Q: How does a binder grip a site made largely of small or nonpolar residues, with arginines scattered around them? That is the problem posed by the molybdopterin synthase sulfur carrier subunit from Actinomycetes. The binder is a nanobody, and numbering runs sequentially along each chain, with no antibody scheme.

Target: MQLTVRYFAGARAAAGRTEETAPAGRSLDELTTELAERHGERLAAVLRVASFLVDGVACHDRQVPLPAGATIDVLPPFAGG

Starting nanobody: QVQLQESGGGLVQAGGSLRLSCTASGRTSGIFEMGWFRQAPGKEREFVATVDWDDGIADYADSVKGRFTISRDNAKNTVYLQMNSLKPEDTAVYYCAAFEWNEDPGPTVTEYWGQGTQVTVSS

The two are predicted to dock like this:
Amino acid sequence: MQLTVRYFAGARAAAGRTEETAPAGRSLDELTTELAERHGERLAAVLRVASFLVDGVACHDRQVPLPAGATIDVLPPFAGG
Amino acid sequence: QVQLQESGGGLVQAGGSLRLSCTASGRTSGIFEMGWFRQAPGKEREFVATVDWDDGIADYADSVKGRFTISRDNAKNTVYLQMNSLKPEDTAVYYCAAFEWNEDPGPTVTEYWGQGTQVTVSS
Repeated sequence: MQLTVRYFAGARAAAGRTEETAPAGRSLDELTTELAERHGERLAAVLRVASFLVDGVACHDRQVPLPAGATIDVLPPFAGG
Repeated sequence: QVQLQESGGGLVQAGGSLRLSCTASGRTSGIFEMGWFRQAPGKEREFVATVDWDDGIADYADSVKGRFTISRDNAKNTVYLQMNSLKPEDTAVYYCAAFEWNEDPGPTVTEYWGQGTQVTVSS
């Protein structure tokens, strides 16, 4: 089952779309690398600071494999000083 | 260097409305996006709404769609969040954020954050 990626805010602007699918069997780290390759350096810059929800739950560990069929929300960073 | 100042928070009954403002000052020419985030006690900060500084397109968290509206006044470097149909779960400190492109040597994003303004919604 494919992943669904939903882009918000600067990620949406940089990707040029609100959502798309991606191949299953990825970690966030692998997914973001592939999305940056697909869409270019502005999305790469946004993804470096982005925060992520996996099926609506914040995901901080970018190395853990994503569940099959998951929806990934690409959000502006949550962290602040 | 960008400084952000929020205002407009307060105490309101459930079903009520509040309007937040945030003004950016300093070197603001590189800002491409401003928005609002919130943090309830014991929870992580979460995205609420943003507006694109060039085309005015807004994005909203699912939890606030249809109830909150973000708008901008580019001449004043100000973003507004109109919060309607407020619920107790909207209670949080609301933070303004601004995001800036840095183009040299290639695009990176810098974040600026305000100090926050408290919104409390009583039942």

A: It has to bury nonpolar surface while accommodating those charges. Nothing here is measured in a lab: every structure and every outcome is a computed prediction.

At the start, the nanobody's CDR1 and CDR2 meet the target's Phe8, Ala9, Gly10 and Arg12. CDR3 lies along the target helix spanning Glu41 to Val49 and joins the framework in covering the tail around Pro76, Pro77 and Phe78. Each design is made from, and compared with, the best so far, called the incumbent.

Q: What does D59L+W101L do, in CDR2 and CDR3?

A: Predicted binding is much weaker, and no reliable pose emerges. The binder's Asp59 has a salt bridge to the target's Arg12 and a hydrogen bond to the Ala9 backbone, neither of which a leucine side chain can make. Leucine is also smaller than Trp101, which rests on the target's Arg42 and Val46. Either loss could be responsible.

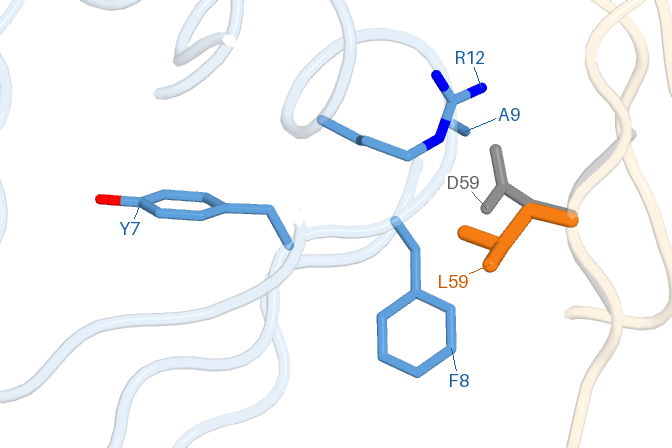
D59L is overlaid on the earlier pose near Phe8, Ala9 and Arg12, with the old side chain gray, the new one orange and target residues blue. The close-ups each come from a single predicted structure, whose polar contacts are dashed; only those that persist from model to model count as bonds in the text.

Q: And D52E+I57T, both in CDR2?

A: The modelled interface deteriorates. Asp52 only grazes the target's Ala13, whereas the longer glutamate forms a salt bridge with Arg12. But threonine gives up most of Ile57's packing against that arginine. The new charge pair may not repay the lost packing, though the two effects cannot be separated.

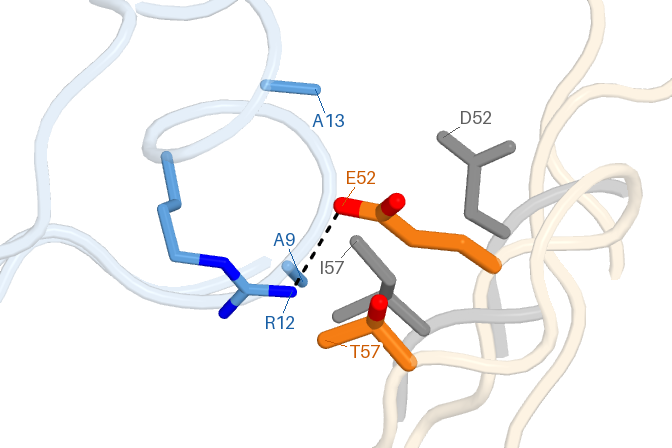
D52E+I57T is shown with the target's Ala9, Arg12 and Ala13.

Q: What about I57Y+V109I, in CDR2 and CDR3?

A: The modelled interaction gets stronger, and this design becomes the incumbent. Tyr57 lies against the target's Arg12 as isoleucine does, and an aromatic face generally suits arginine's flat, charged end. Ile109 packs on the target's Val46, while valine also reaches Ala45 and Val49, so the contacts do not explain the gain. Both substitutions carry forward, with neither credited alone.

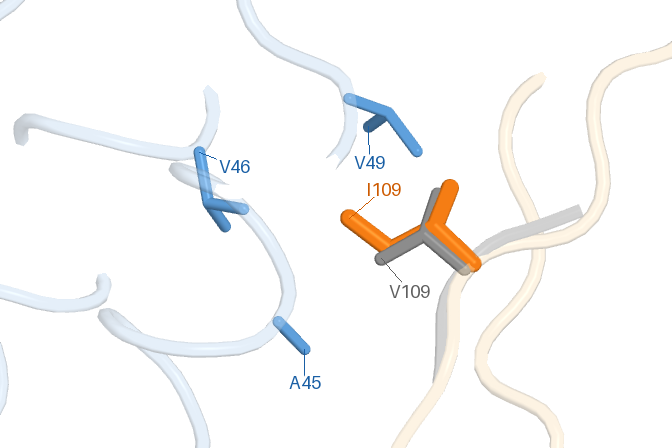
V109I is shown beside the target's Ala45, Val46 and Val49.

Q: What happens with Y57F?

A: Predicted binding is essentially unchanged. Phenylalanine sits against the target's Arg12 just as tyrosine does, suggesting that the hydroxyl adds little. The incumbent keeps Tyr57.

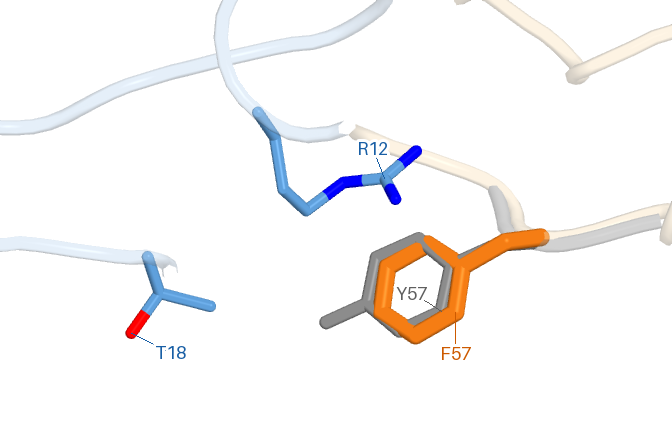
Y57F is shown with the target's Arg12 and Thr18.

Q: How does I109R fare in CDR3?

A: The modelled interface deteriorates sharply, leaving no trustworthy pose to inspect. Ile109 rests on the target's Val46, in a nonpolar stretch of helix. A long, charged arginine is probably hard to accommodate there.

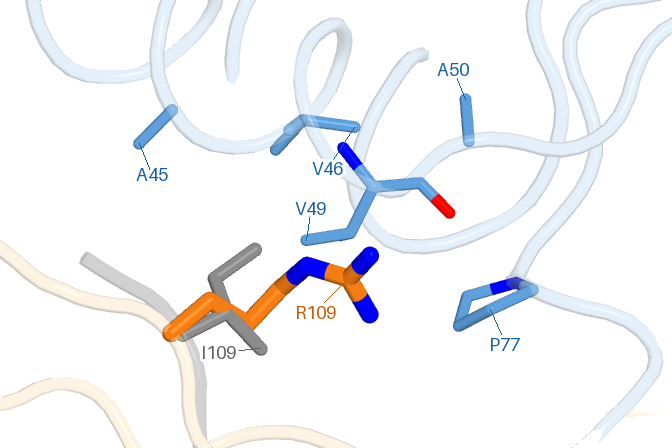
I109R is placed on the earlier pose among the target's Ala45, Val46, Val49 and Pro77.

Q: And T50S+D52N in CDR2?

A: This pair makes the modelled interaction weaker. Serine lacks Thr50's methyl group and only brushes the target's Ala9, which threonine packs against. Asn52 stays at the fringe of Arg12 and Ala13, like aspartate but uncharged. The binder's Glu33 also loses its hydrogen bond to the Gly10 backbone. Although Asp59 gains packing on Arg12 and Trp101 on Val46, the grip around Ala9 and Gly10 appears looser.

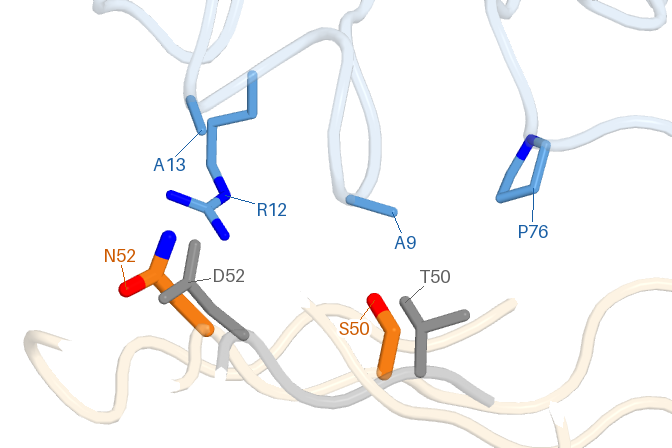
T50S+D52N is shown near the target's Ala9, Arg12 and Ala13.

Q: What does Y57H+D59T do in the same loop?

A: Predicted binding is far weaker. His57 still lies against the target's Arg12. Thr59 keeps contact with Phe8 but loses both of aspartate's polar links, the hydrogen bond to the Ala9 backbone and the salt bridge to Arg12. The binder's Asp55 pairs with Arg12 instead. The lost links are a plausible cause, though histidine may share the blame.

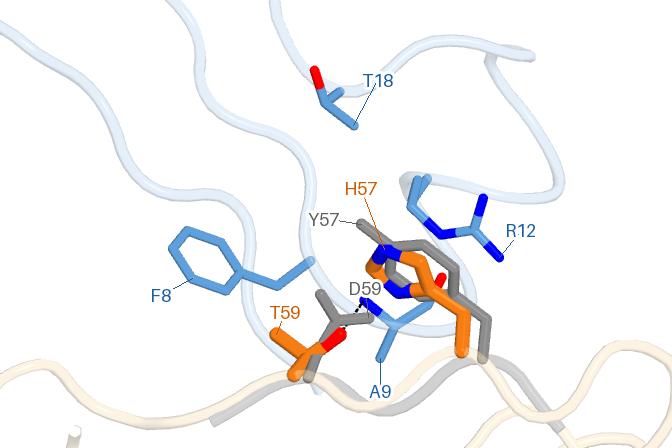
Y57H+D59T is shown with the target's Phe8, Ala9 and Arg12.

Q: What about D59M alone?

A: The modelled interface deteriorates. Methionine spreads over the target's Tyr7, Phe8 and Arg12, but forms neither the backbone hydrogen bond nor the salt bridge. Again the binder's Asp55 pairs with Arg12, and Trp101 picks up Val46. Extra packing seems a poor trade for aspartate's polar contacts.

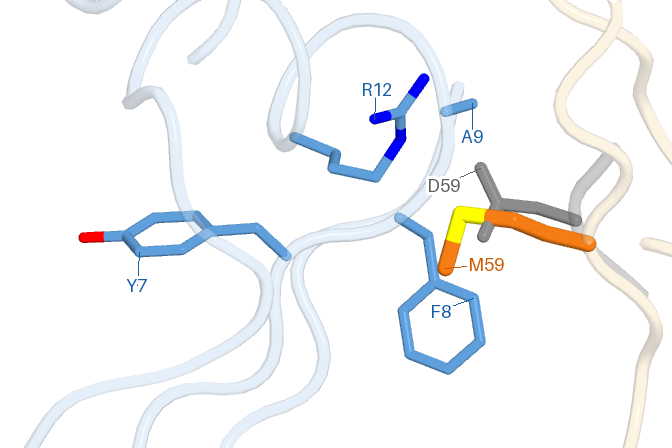
D59M is shown among the target's Tyr7, Phe8, Ala9 and Arg12.

Q: And D59N?

A: Here too, predicted binding is weaker. Asparagine has nearly aspartate's shape and preserves both the Phe8 contact and the hydrogen bond to the Ala9 backbone, but the salt bridge to Arg12 is gone. The binder's Asp55 and Trp101 gain the same contacts as with methionine. This close comparison suggests that the negative charge matters at position 59 specifically, and that a bridge from Asp55 does not replace it.

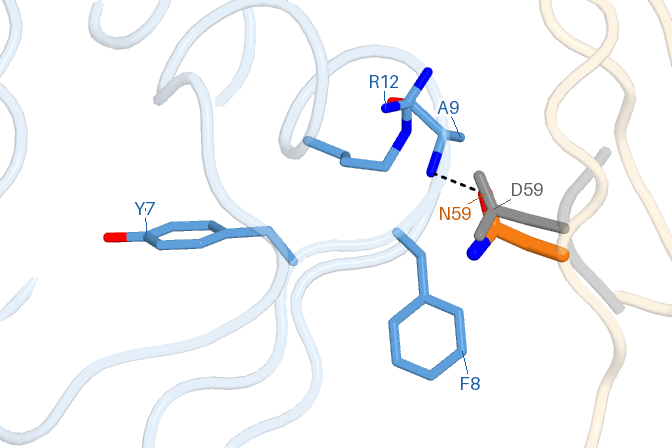
D59N is shown beside the target's Phe8, Ala9 and Arg12.

Q: What does I109S do in CDR3?

A: The modelled interaction gets weaker. Isoleucine's packing on the target's Val46 disappears, and serine makes only glancing contact with Val49. It is probably too small and polar to cover this patch.

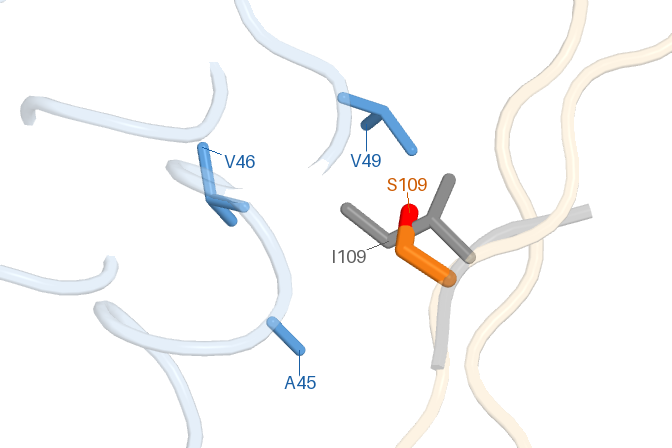
I109S is shown facing the target's Ala45, Val46 and Val49.

Q: And I109T?

A: With threonine, the modelled interface also deteriorates. It skims the target's Ala45, Val46 and Val49 without isoleucine's firm contact on Val46. Threonine is branched like isoleucine, so branching alone seems insufficient, and the patch likely prefers more hydrocarbon.

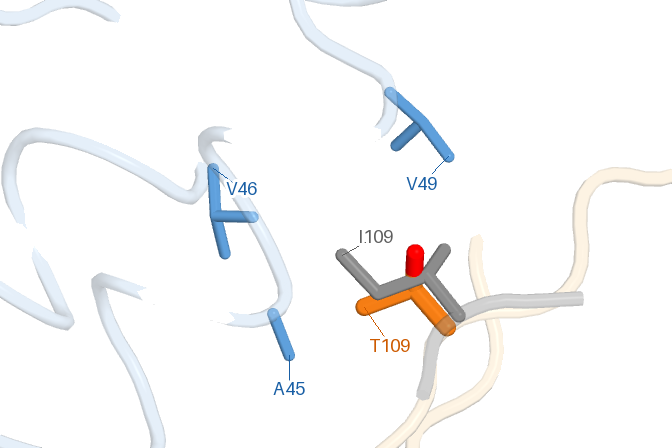
I109T is shown next to the target's Ala45, Val46 and Val49.

Q: How does D55M fare in CDR2?

A: Predicted binding is weaker. Asp55 has only slight contact with the target's Arg12, and methionine finds no lasting partner at all. The binder's Tyr57 also loses its packing on Arg12. The aspartate may help hold the loop or the arginine in place, so even a peripheral residue can matter.

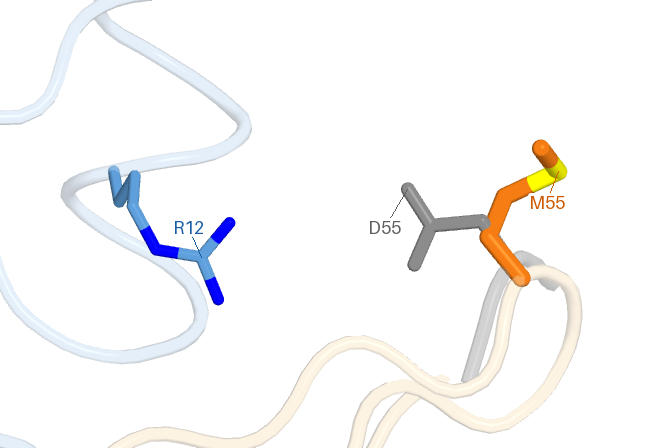
D55M is shown with the target's Arg12.

Q: What about F32L+Y57R, in CDR1 and CDR2?

A: The modelled interaction gets much weaker. Arg57 still packs against the target's Arg12, but brings two positive charges together. Leu32 loses phenylalanine's faint contact with Gly10, while the binder's Trp101 gains Ala45. Repulsion is a likely contributor, although Phe32 could also be supporting the shape of its loop.

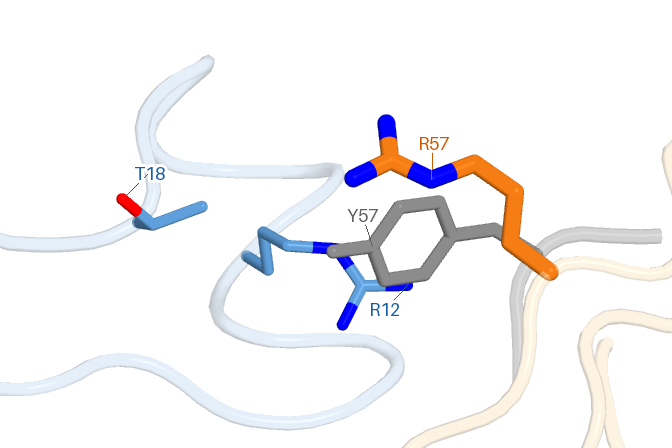
Y57R is shown near the target's Arg12 and Thr18.

Q: What does F99L do in CDR3?

A: It brings a large deterioration in the modelled interface, with no dependable pose. Phe99 lies against the target's Pro76 and Pro77, and aromatic faces generally stack well on proline rings. Leucine is nonpolar too, so the result suggests that phenylalanine's size and flat shape matter.

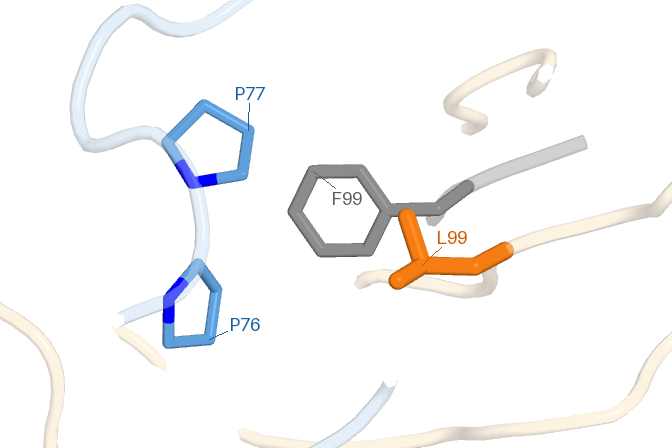
F99L is superimposed on the earlier pose beside the target's Pro76 and Pro77.

Q: And E33R+I109A, in CDR1 and CDR3?

A: Predicted binding is much weaker, and the binder has no convincing placement. Glu33 packs on the target's Ala9 and hydrogen-bonds to the Gly10 backbone, a fit that a longer side chain of opposite charge could disrupt. Alanine removes most of the bulk that Ile109 sets against Val46. The share of each is unknown.

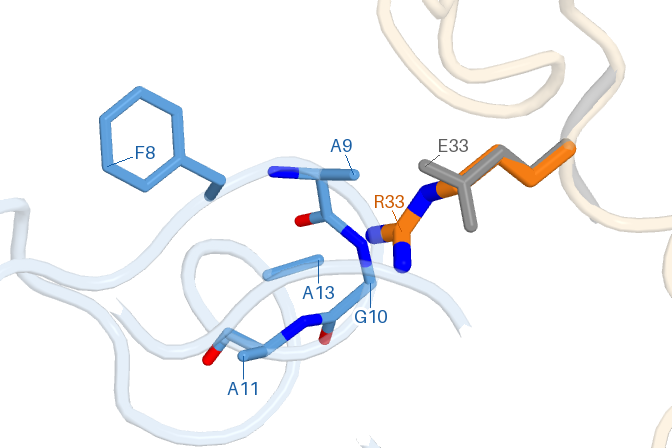
E33R is overlaid on the earlier pose near the target's Phe8, Ala9, Gly10 and Ala13.

Q: What happens with P107L in CDR3?

A: The modelled interface improves, making this the new incumbent. Leucine keeps proline's contact with the target's Glu41 and the backbone hydrogen bond to Arg48, and extends onto Arg42 and Ala45. Elsewhere, the binder's Trp101 gains packing on Ala45 and Asp59 on Arg12. Leucine probably helps by covering more of the helix, including the hydrocarbon stems of its charged residues.

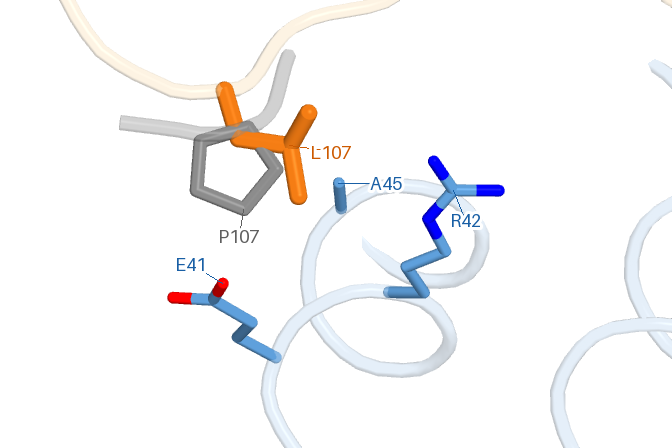
P107L is shown against the target's Glu41, Arg42 and Ala45.

Q: How does E33L+F99V fare, in CDR1 and CDR3?

A: The modelled interaction gets far weaker, and the pose is too uncertain to read. Leucine's side chain cannot reproduce Glu33's hydrogen bond to the target's Gly10, and valine removes the ring that covers Pro76 and Pro77. The result echoes F99L, so it says little about position 33 on its own.

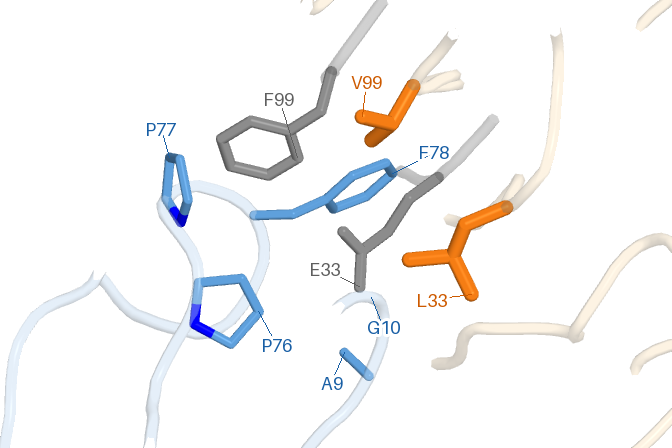
E33L+F99V is shown with the target's Ala9, Gly10, Pro76 and Pro77.

Q: What about D52E+F99W, in CDR2 and CDR3?

A: Predicted binding is markedly weaker. Trp99 still covers the target's Pro76 and Pro77. Glu52 brushes Ala9 and Gly10 as well as aspartate's neighbors Arg12 and Ala13, this time without a salt bridge. The binder's Arg45 loses its packing on Phe78, and Asp59 its packing on Arg12. The larger ring may shift the binder, but Glu52 could also contribute.

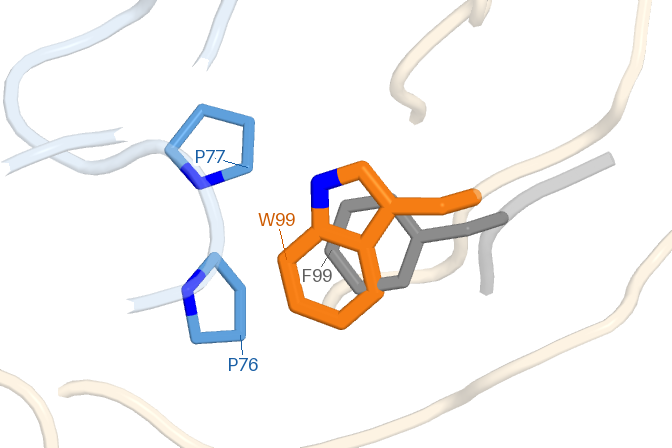
F99W is shown against the target's Pro76 and Pro77.

Q: And F99E+E111I, both in CDR3?

A: The modelled interface deteriorates severely. Glu99 hardly reaches the two target prolines that phenylalanine covers. Ile111 packs on Pro77 as glutamate does, and the binder's Phe37 gains contact there too. Trading the ring for a charge is the likelier cause, though E111I has no separate test.

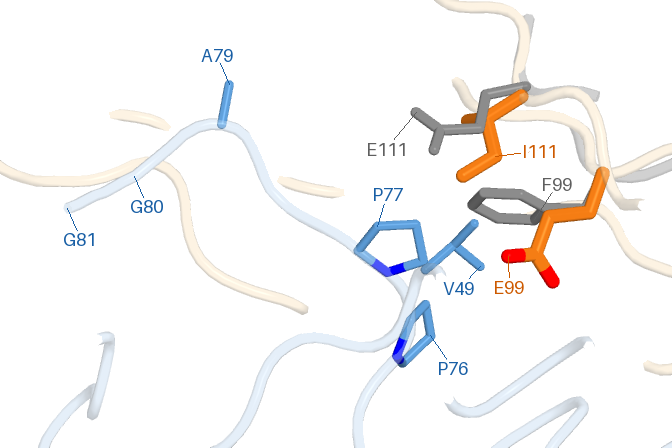
F99E+E111I is shown near the target's Val49, Pro76, Pro77 and Ala79.

Q: Which design comes out best overall?

A: The one carrying I57Y+P107L+V109I. Its predicted binding is stronger than that of the starting nanobody, and its modelled interface is moderately confident.

Final nanobody: QVQLQESGGGLVQAGGSLRLSCTASGRTSGIFEMGWFRQAPGKEREFVATVDWDDGYADYADSVKGRFTISRDNAKNTVYLQMNSLKPEDTAVYYCAAFEWNEDPGLTITEYWGQGTQVTVSS

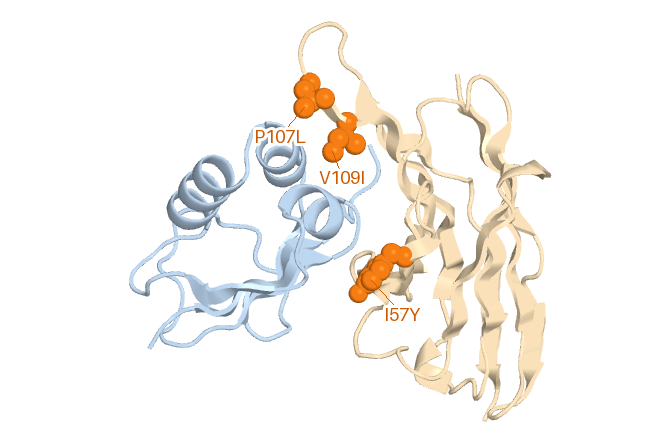
The whole final complex is shown with the target pale blue, the binder pale orange and the side chains that differ from the start as orange spheres.

Q: What does this target want from a binder?

A: Around the target's Arg12, the predictions favor aspartate at binder position 59, supplying both a salt bridge and a hydrogen bond to the Ala9 backbone, with Asp55 nearby and tyrosine or phenylalanine at 57. Glu33 and Thr50 hold Ala9 and Gly10, though they are changed only in paired substitutions.

Over the target's Pro76 and Pro77, the predictions favor phenylalanine at 99, since every design replacing it fares far worse. Along the helix they favor nonpolar side chains, leucine at 107 and isoleucine at 109, alongside Trp101. The binder's framework residues Phe37, Arg45, Phe47 and Trp113 enclose the target's tail, while Asp62 pairs with Arg6 and Glu44 hydrogen-bonds to His60, all untested by substitution.

The predictions argue against removing the charge at 55 or 59, shrinking the ring at 99, or putting a polar or charged side chain at 109. Less certainly, they also disfavor a positive charge facing the target's Arg12.